# Tuning a minibinder against a universal stress protein

The binder in this study covers a surface of a universal stress protein made up of a strand near the end of the target chain, the loops at either end of it, and the helices that flank it. The binder is a 63-residue miniprotein. Its second strand pairs with the target strand through backbone hydrogen bonds, and its helix lies against one of the target's helices.

Target sequence: MGKRGSALHVVVGVDGSPSSHAALRWAVQYAELIGGDVVAVAAWELPWAYGWSAPAVDPTFDRTIAEQGLVNQVHEVLGESGAARVRKRLVKGNPVEVLLSEAEGAKALVVGSRGMGGFRRTLLGSVSQQCALHATCPVVIVRATVEVTDSGTQAE

Starting binder sequence: HNYKVYIYLEMIFITPEGMTLIVALRSLDEYRETARLFYEMYRRKGKVGYIKRLRRVTVLQPQ

Backbone model:
């Protein structure tokens, strides 16, 4: 079903962050409106950058965890029936490059405003900013309501 | 060498649930379609507010 005959589709980036989960929920609602499909995309890449600590985990184990994490997140966010209607793609590579490539030909690319580990006050993370600048389709950046509503409790 | 100028629309929607959507759009056609779809999506759920702004990006192109 995702080959040459693919219909309208919406790509959503999922990285475990609360904003990416809000993005996933929103993407499903949007796709329902336009009669399109949802493709949930997670980027997976080994930590290999110079100046970083060497990774302690087996690369095969990291991929398996990433796959299960994607499936689990979609299931947790959407429930069983919702998750069954979402295509899941784990793609090796840099998150920005993966999302931009997967979104070619899509009706929209939906991403959370911040990824894992972003500062609480940062409006946009680097991934969402780069997607907004370079995507060839509309980019919808979703900022979770709970994070915005709870901004007054950032004194933790 | 030629310059290519992208006209870049940025829309900020606040949904009835208070969620903020920042939408990056590359053409007026995309803007119109997106606005219609977003208003339809939220028509029965409450009022929708948005802020629209135009951004211009100049890129040097070898065309």
């Amino acid at each position: 079903m995702g080959k040459r005959g693919s219909a309208l589709h919406v790509v959503v980036g999922v990285d475990g962050s609360p904003s990416s989960h809000a993005a996933l929920r929103w993407a499903v609602q949007y796709a329902e409106l336009i009669g399109g499909d949802v493709v949930a995309v997670a980027a997976w890449e080994l930590p290999w950058a110079y100046g970083w600590s060497a990774p302690a985990v087996d690369p095969t184990f990291d991929r398996t965890i990433a796959e299960q994490g994607l499936v689990n997140q979609v299931h947790e966010v959407l429930g069983e029936s919702g998750a069954a209607r979402v295509r899941k793609r784990l793609v090796k590579g840099n998150p920005v490059e993966v999302l931009l490539s997967e979104a070619e030909g899509a009706k929209a690319l939906v991403v959370g405003s911040r990824g894992m580990g972003g500062f609480r006050r940062t409006l946009l993370g680097s991934v969402s900013q780069q997607c907004a600048l370079h995507a060839t389709c509309p980019v919808v950046i979703v900022r979770a309501t709970v994070e915005v509503t709870d901004s007054g409790t950032q004194a933790e | 060498h030629n310059y290519k100028v992208y006209i870049y629309l940025e829309m900020i929607f606040i949904t009835p649930e208070g969620m903020t959507l920042i939408v990056a759009l590359r053409s007026l056609d995309e803007y119109r379609e997106t606005a219609r779809l977003f208003y339809e999506m939220y028509r029965r759920k409450g009022k929708v507010g948005y802020i629209k702004r135009l951004r211009r990006v100049t890129v040097l192109q070898p065309q």

Every structure described here, and every gain, loss or lack of change in binding, is computed rather than measured. Each candidate is made from and compared with the parent sequence, meaning the best design up to that point.

## 1. Leu21 to Phe and Arg26 to Leu

Binder Leu21, on the pairing strand, rests against target Trp26, Val140 and Val142. Binder Arg26, in the following loop, touches target Ala135 and Thr136 and hydrogen-bonds to the Ala135 backbone.

By the model, this candidate is far less likely to bind, and it is dropped. No reliable bound arrangement emerges. Leucine's side chain cannot donate a hydrogen bond, and phenylalanine may crowd the strand, so either edit could be responsible.

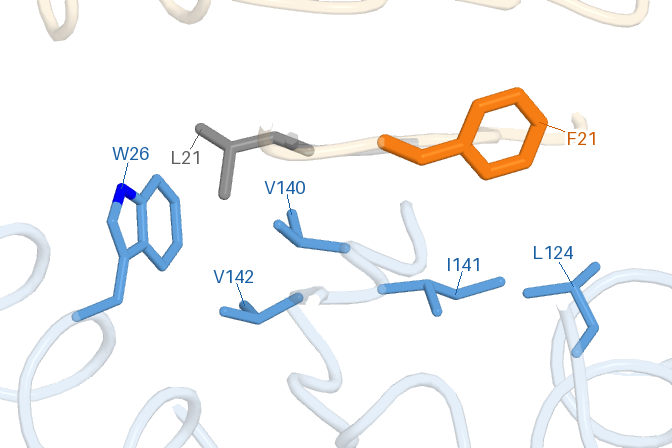
Leu21 to Phe, overlaid on the parent's pose, with the old side chain gray, the new one orange, and target residues including Trp26, Val140 and Val142 blue. Only one of the repeated predictions is pictured each time, with dashes for its possible hydrogen bonds; only those that persist from model to model count as bonds in the text.

## 2. Glu30 to Leu and Met41 to Val

Both positions lie in the binder's helix, where Glu30 touches target Pro138 and Met41 spans target Trp26, Gln29 and Tyr30.

The pair is expected to reduce affinity sharply, so the parent sequence stays. The model cannot place this binder with confidence. Valine is short and poorly suited to helices, and leucine removes a polar group; both changes may contribute.

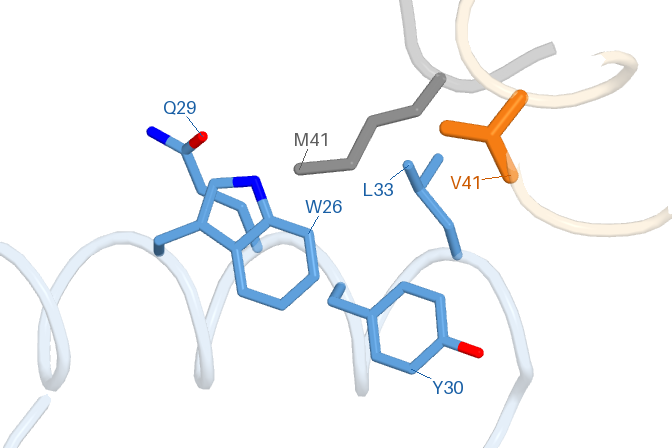
Met41 to Val beside target Trp26, Gln29, Tyr30 and Leu33.

## 3. Phe38 to Met

From the binder's helix, Phe38 reaches target Trp26, Tyr30 and Val140.

The candidate is predicted to bind more tightly and becomes the parent sequence. Met38 keeps steady contact only with target Trp26, so added contact does not explain the gain. A flexible hydrophobic chain may fit beside the target's aromatic rings with less strain than another rigid ring.

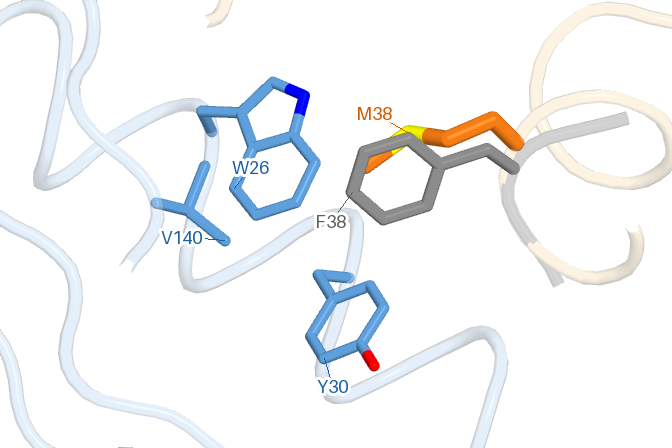
Phe38 to Met with target Trp26, Tyr30 and Val140.

## 4. Leu37 to Phe

Binder Leu37, the preceding helix residue, sits against target Tyr30, Leu33 and Ile34.

This candidate scores below the parent sequence and is set aside. Phe37 touches target Tyr30 but loses the two aliphatic partners. A flat ring probably matches this patch less well than a compact, branched side chain.

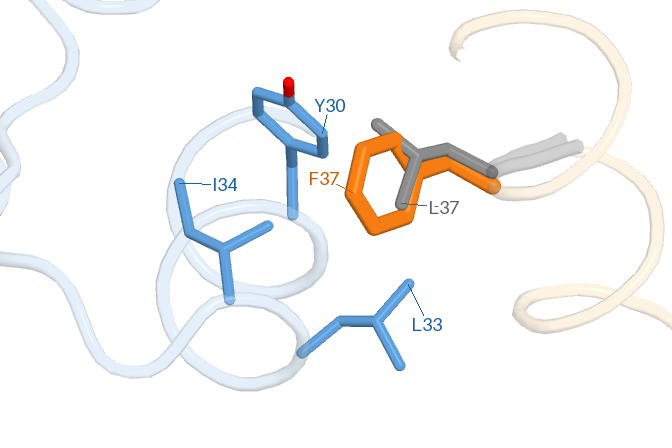
Leu37 to Phe facing target Tyr30, Leu33 and Ile34.

## 5. Gly18 to Ile and Met38 to Phe

Binder Gly18, at the start of the pairing strand, only grazes target Thr145. Binder Met38 leans on target Trp26.

Together the edits are predicted to be strongly deleterious, and neither is kept. Ile18 meets target Trp26 and Val142 and forms a backbone hydrogen bond with Thr145, while Phe38 touches target Trp26 and Tyr30. Binder Glu17 gains a salt bridge to target Arg25, but binder Tyr8 loses target Leu133. Restoring phenylalanine plausibly accounts for part of the loss, and the new contacts may reflect a less favorable seating of the binder.

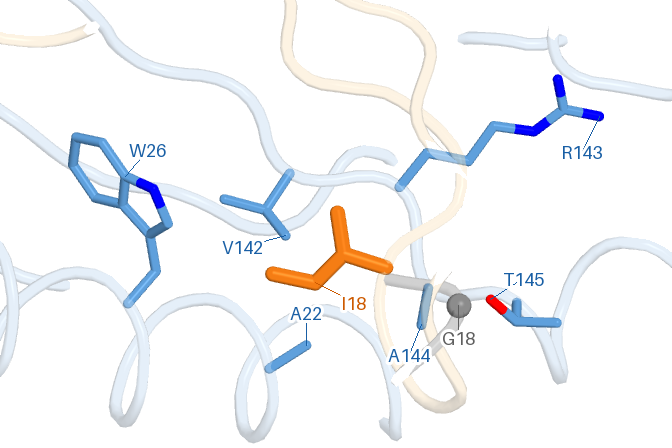
Gly18 to Ile, with the parent overlaid on the new pose, near target Trp26, Val142 and Thr145.

## 6. Leu37 to Tyr

This edit returns to binder Leu37 and its patch of target Tyr30, Leu33 and Ile34.

The candidate is predicted to bind more weakly, so leucine stays. Tyr37 retains all of those partners, leaving no obvious explanation in the contacts. Since phenylalanine also falls short, the bulk or rigidity of an aromatic ring is the likelier common cause.

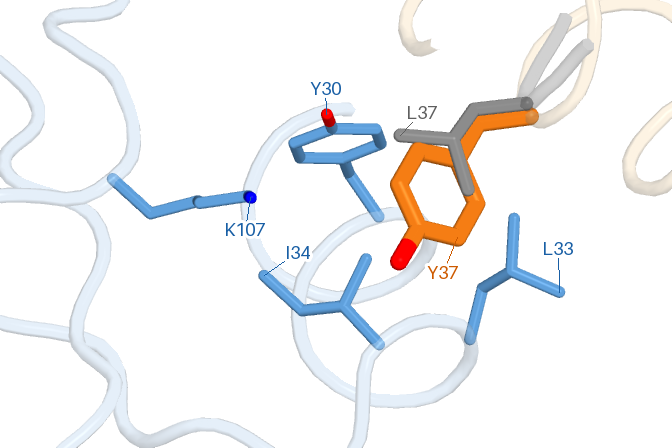
Leu37 to Tyr among target Tyr30, Leu33, Ile34 and Lys107.

## 7. Glu33 to Leu and Tyr42 to Asp

In the binder's helix, Glu33 forms a salt bridge with target Lys107, and Tyr42 hydrogen-bonds to target Trp26.

The candidate scores far below the parent sequence and is discarded. Its modelled complex is too uncertain to show contacts. Leucine cannot pair with a charge, and aspartate is probably too short to stand in for tyrosine, though the separate costs are unknown.

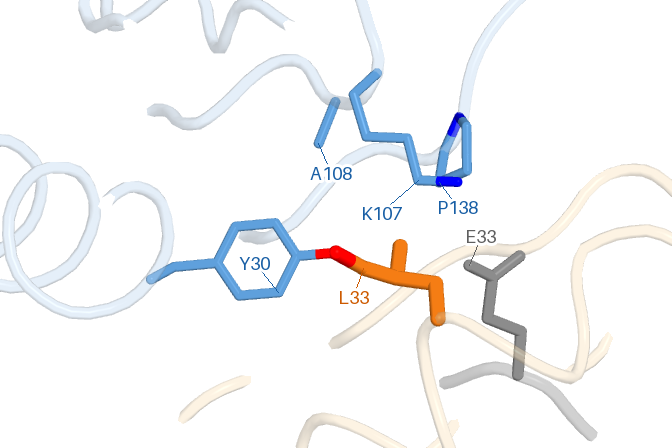
Glu33 to Leu near target Tyr30, Lys107 and Pro138.

## 8. Leu25 to Met and Val57 to Tyr

Binder Leu25 ends the pairing strand against target Pro138. Val57, on the binder's third strand, touches target Leu133.

These edits are expected to reduce affinity and are not carried forward. Met25 still meets target Pro138, whereas Tyr57 has no lasting target contact. That points toward position 57, although methionine could also fit less well.

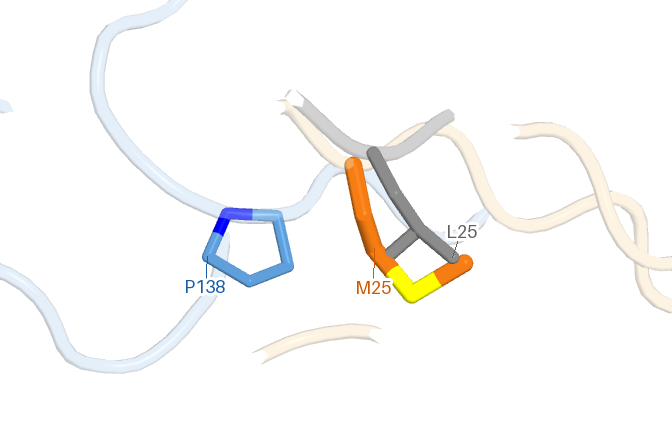
Leu25 to Met against target Pro138.

## 9. Tyr8 to Glu

Tyr8, on the binder's first strand, lies against target Leu133.

Glutamate is predicted to be deleterious, and the parent sequence is retained. Glu8 only brushes the target leucine. A small charged group is presumably a poor replacement for a ring covering a hydrophobic side chain.

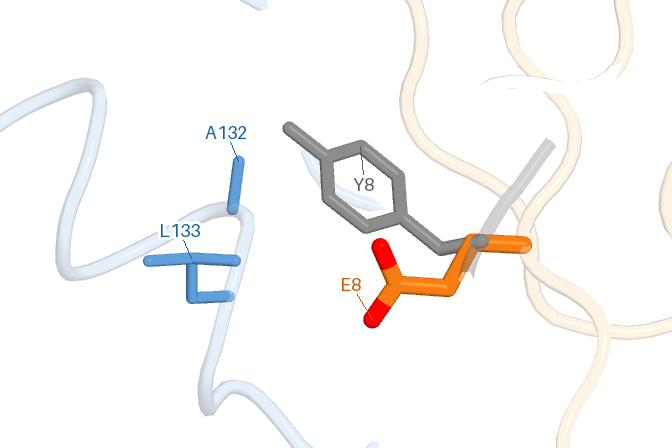
Tyr8 to Glu beside target Ala132 and Leu133.

## 10. Glu17 to Gln and Gly18 to Met

Binder Glu17 and Gly18 sit where a loop enters the pairing strand, and both make only glancing contact with target Thr145.

The model rates this candidate much less likely to bind, and it is dropped. No dependable placement on the target appears. Glycine allows backbone angles that other residues resist, which could explain both this result and candidate 5, but neither changes Gly18 alone.

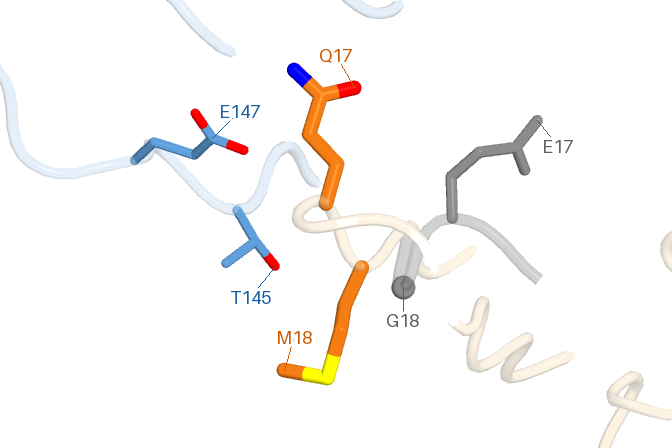
Gly18 to Met and Glu17 to Gln near target Thr145 and Glu147.

## 11. Thr20 to Glu

On the pairing strand, binder Thr20 makes a backbone-to-backbone hydrogen bond with target Arg143.

The edit is predicted to be neutral and is not adopted. Glu20 keeps that bond while adding packing and a salt bridge with the same arginine. The attraction may be offset by the cost of taking both charged groups partly out of water.

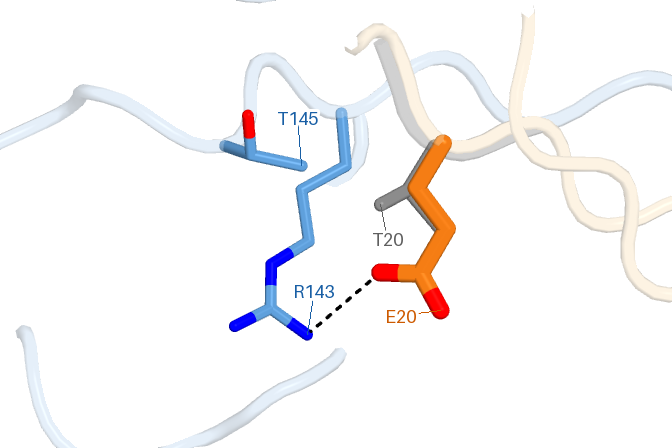
Thr20 to Glu with target Arg143 and Thr145.

## 12. His1 to Pro and Glu30 to Gln

His1, at the binder's terminus, has no regular partner on the target. Binder Glu30 touches target Pro138.

The candidate scores about level with the parent sequence, which stays. Pro1 likewise makes no steady contact. Gln30 keeps target Pro138 and adds a hydrogen bond to the target's Thr136 backbone, and binder Arg26 gains one to the target's Leu133 backbone. The negative charge at binder position 30 therefore seems dispensable.

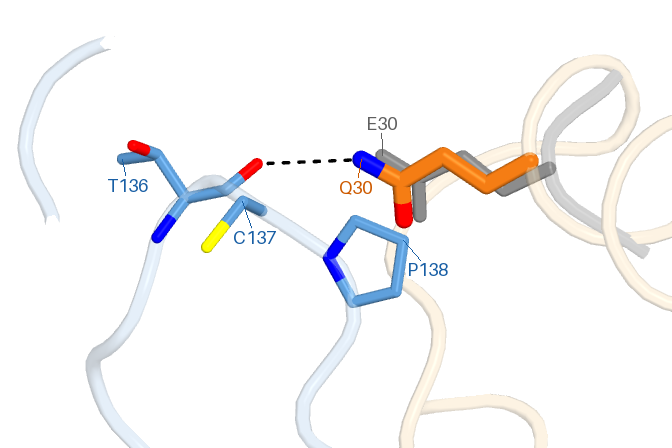
Glu30 to Gln alongside target Thr136, Cys137 and Pro138.

## 13. Val23 to Leu and Met41 to Phe

Binder Val23, midway along the pairing strand, rests on target Val140. Binder Met41 contacts target Trp26, Gln29 and Tyr30.

Predicted affinity is essentially unchanged, and neither edit is kept. Leu23 still meets target Val140, while Phe41 lies against target Gln29 and Leu33. Binder Met19 and Met38 pick up target Trp26 and Tyr30, respectively, so neighbors may cover what position 41 gives up.

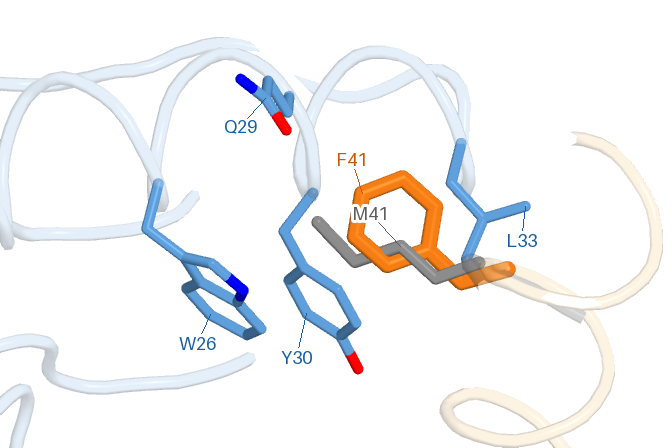
Met41 to Phe beside target Trp26, Gln29, Tyr30 and Leu33.

## 14. Tyr6 to Trp

Tyr6, on the binder's first strand, contacts target Leu133.

With tryptophan, the binder is predicted to bind more weakly, so tyrosine remains. Trp6 touches both Leu133 and His134 of the target, and the contacts do not account for the decline. The larger ring may be awkward to accommodate.

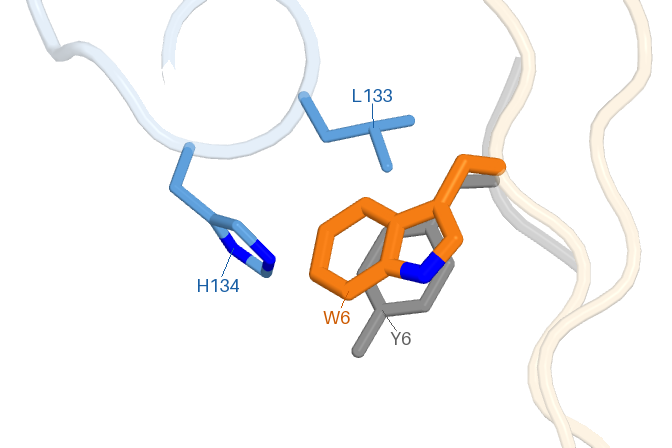
Tyr6 to Trp facing target Leu133 and His134.

## 15. Val23 to Ile

Here binder Val23, the partner of target Val140, is edited alone.

The change is expected to leave affinity about the same, and the parent sequence stands. Ile23 holds the same contact, and binder Met38 gains target Tyr30. Taken with candidate 13, this suggests that the site accepts a slightly larger aliphatic side chain without rewarding it.

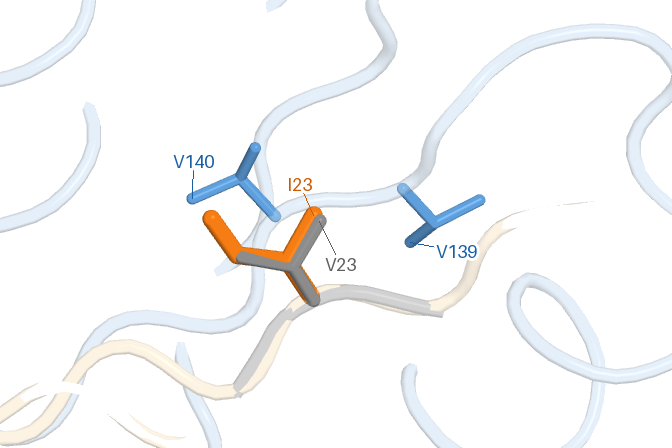
Val23 to Ile next to target Val139 and Val140.

## 16. Leu25 to Ile and Arg26 to Leu

Binder Leu25 lies on target Pro138. In the current parent sequence, Arg26 touches target Thr136 and hydrogen-bonds to the target's Ala135 backbone.

A large loss of affinity is predicted, and both edits are discarded. The model settles on no convincing complex. Candidate 1 shares this result and the Arg26 to Leu edit, which casts suspicion on losing the arginine, although isoleucine's different branching may add to the cost.

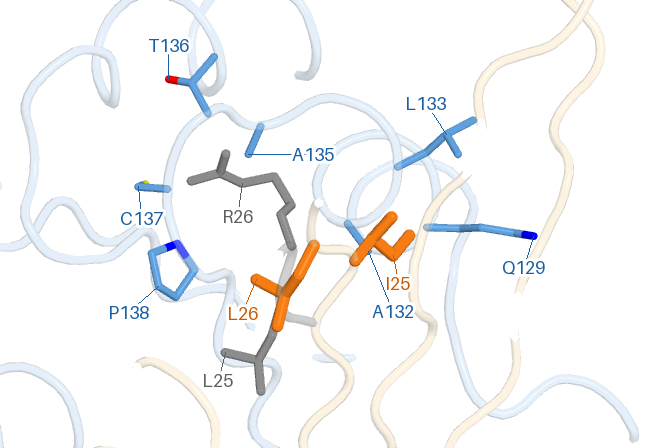
Leu25 to Ile and Arg26 to Leu, overlaid on the parent's pose, near target Ala135, Thr136 and Pro138.

## 17. Tyr8 to Trp

Binder Tyr8, which covers target Leu133, now receives a larger ring.

The candidate scores below the parent sequence and is not retained. Trp8 still touches the target leucine, so the contacts offer little explanation. With glutamate also disfavored, this position seems to prefer a ring of about tyrosine's size.

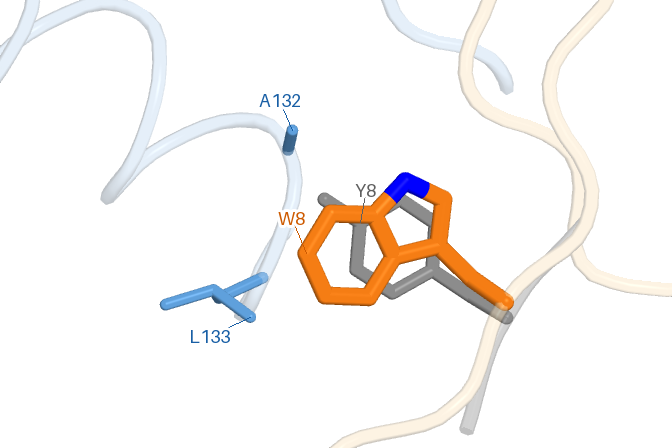
Tyr8 to Trp beside target Ala132 and Leu133.

## 18. Arg26 to Ala

This edit changes only binder Arg26, which lies against target Thr136 and bonds to the backbone of target Ala135.

Alanine is expected to reduce affinity, so arginine stays. Ala26 loses the hydrogen bond and scarcely reaches target Ala135. The isolated edit supports a role for a long hydrogen-bond donor here, consistent with both leucine-bearing candidates.

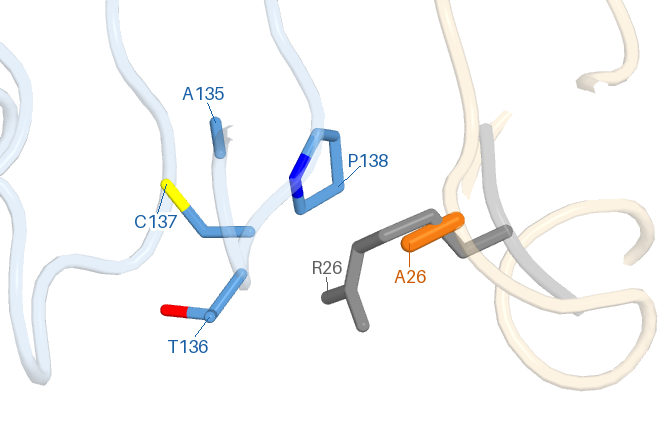
Arg26 to Ala with target Ala135, Thr136, Cys137 and Pro138.

## 19. Met19 to Glu and Tyr39 to Lys

Binder Met19, early in the pairing strand, rests on target Val142. Tyr39, in the binder's helix, makes no sustained contact with the target.

This candidate is predicted to bind much more tightly, and both edits are kept. Glu19 touches and hydrogen-bonds to target Thr145, while Lys39 has no steady target partner. Along the binder's helix, Met41 and Arg44 gain target Leu33, and Lys45 hydrogen-bonds to target Gln29. The backbone bond between binder Thr20 and target Arg143 is lost. The new polar contact and a resettled helix may together explain the gain, but neither edit can be credited alone.

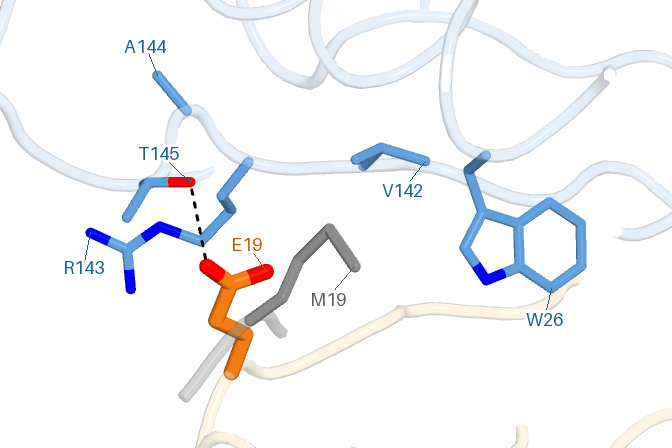
Met19 to Glu near target Trp26, Val142, Arg143 and Thr145.

## The resulting design

The best design overall is candidate 19, which carries Met19 to Glu, Phe38 to Met and Tyr39 to Lys. It scores far above the starting binder, and its interface is modelled with confidence.

Final binder sequence: HNYKVYIYLEMIFITPEGETLIVALRSLDEYRETARLMKEMYRRKGKVGYIKRLRRVTVLQPQ

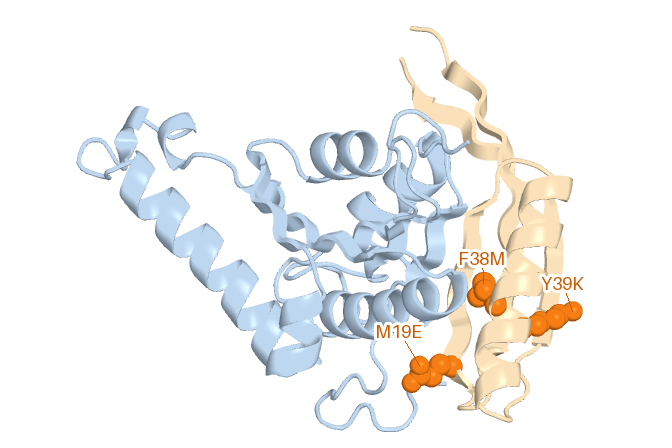
The whole final complex, with the target pale blue, the binder pale orange, and side chains that differ from the start as orange spheres.

## What this target wants from a binder

The predictions favor a paired strand at the center of the interface. Binder Ile22 and Ala24 make backbone hydrogen bonds with target Ile141 and Val139. Around them, aliphatic side chains at binder positions 21, 23 and 25 cover target Trp26, Val142, Val140 and Pro138. The ends of this strand suit polar residues: binder Arg26 reaches the target's loop backbone, at Thr136 in the final model, and binder Glu19, favored in combination with Lys39, meets target Thr145.

Against the target helix bearing Trp26, Tyr30 and Leu33, the model favors leucine at binder position 37 and methionine at 38 over the aromatic residues tried. Binder Met41 extends this packing, and binder Tyr42 and Lys45 add hydrogen bonds. On the other flank, tyrosines at binder positions 6 and 8 are the preferred cover for target Leu133.

The predictions argue against tryptophan at binder positions 6 and 8, glutamate at 8, and removing binder Arg26. Evidence from paired edits also suggests caution in replacing binder Gly18, shortening Met41, or removing the polar contacts of Glu33 and Tyr42. Extra contacts alone often bring no predicted benefit, so the side chains to choose are those whose size, flexibility and polarity match the patch they face.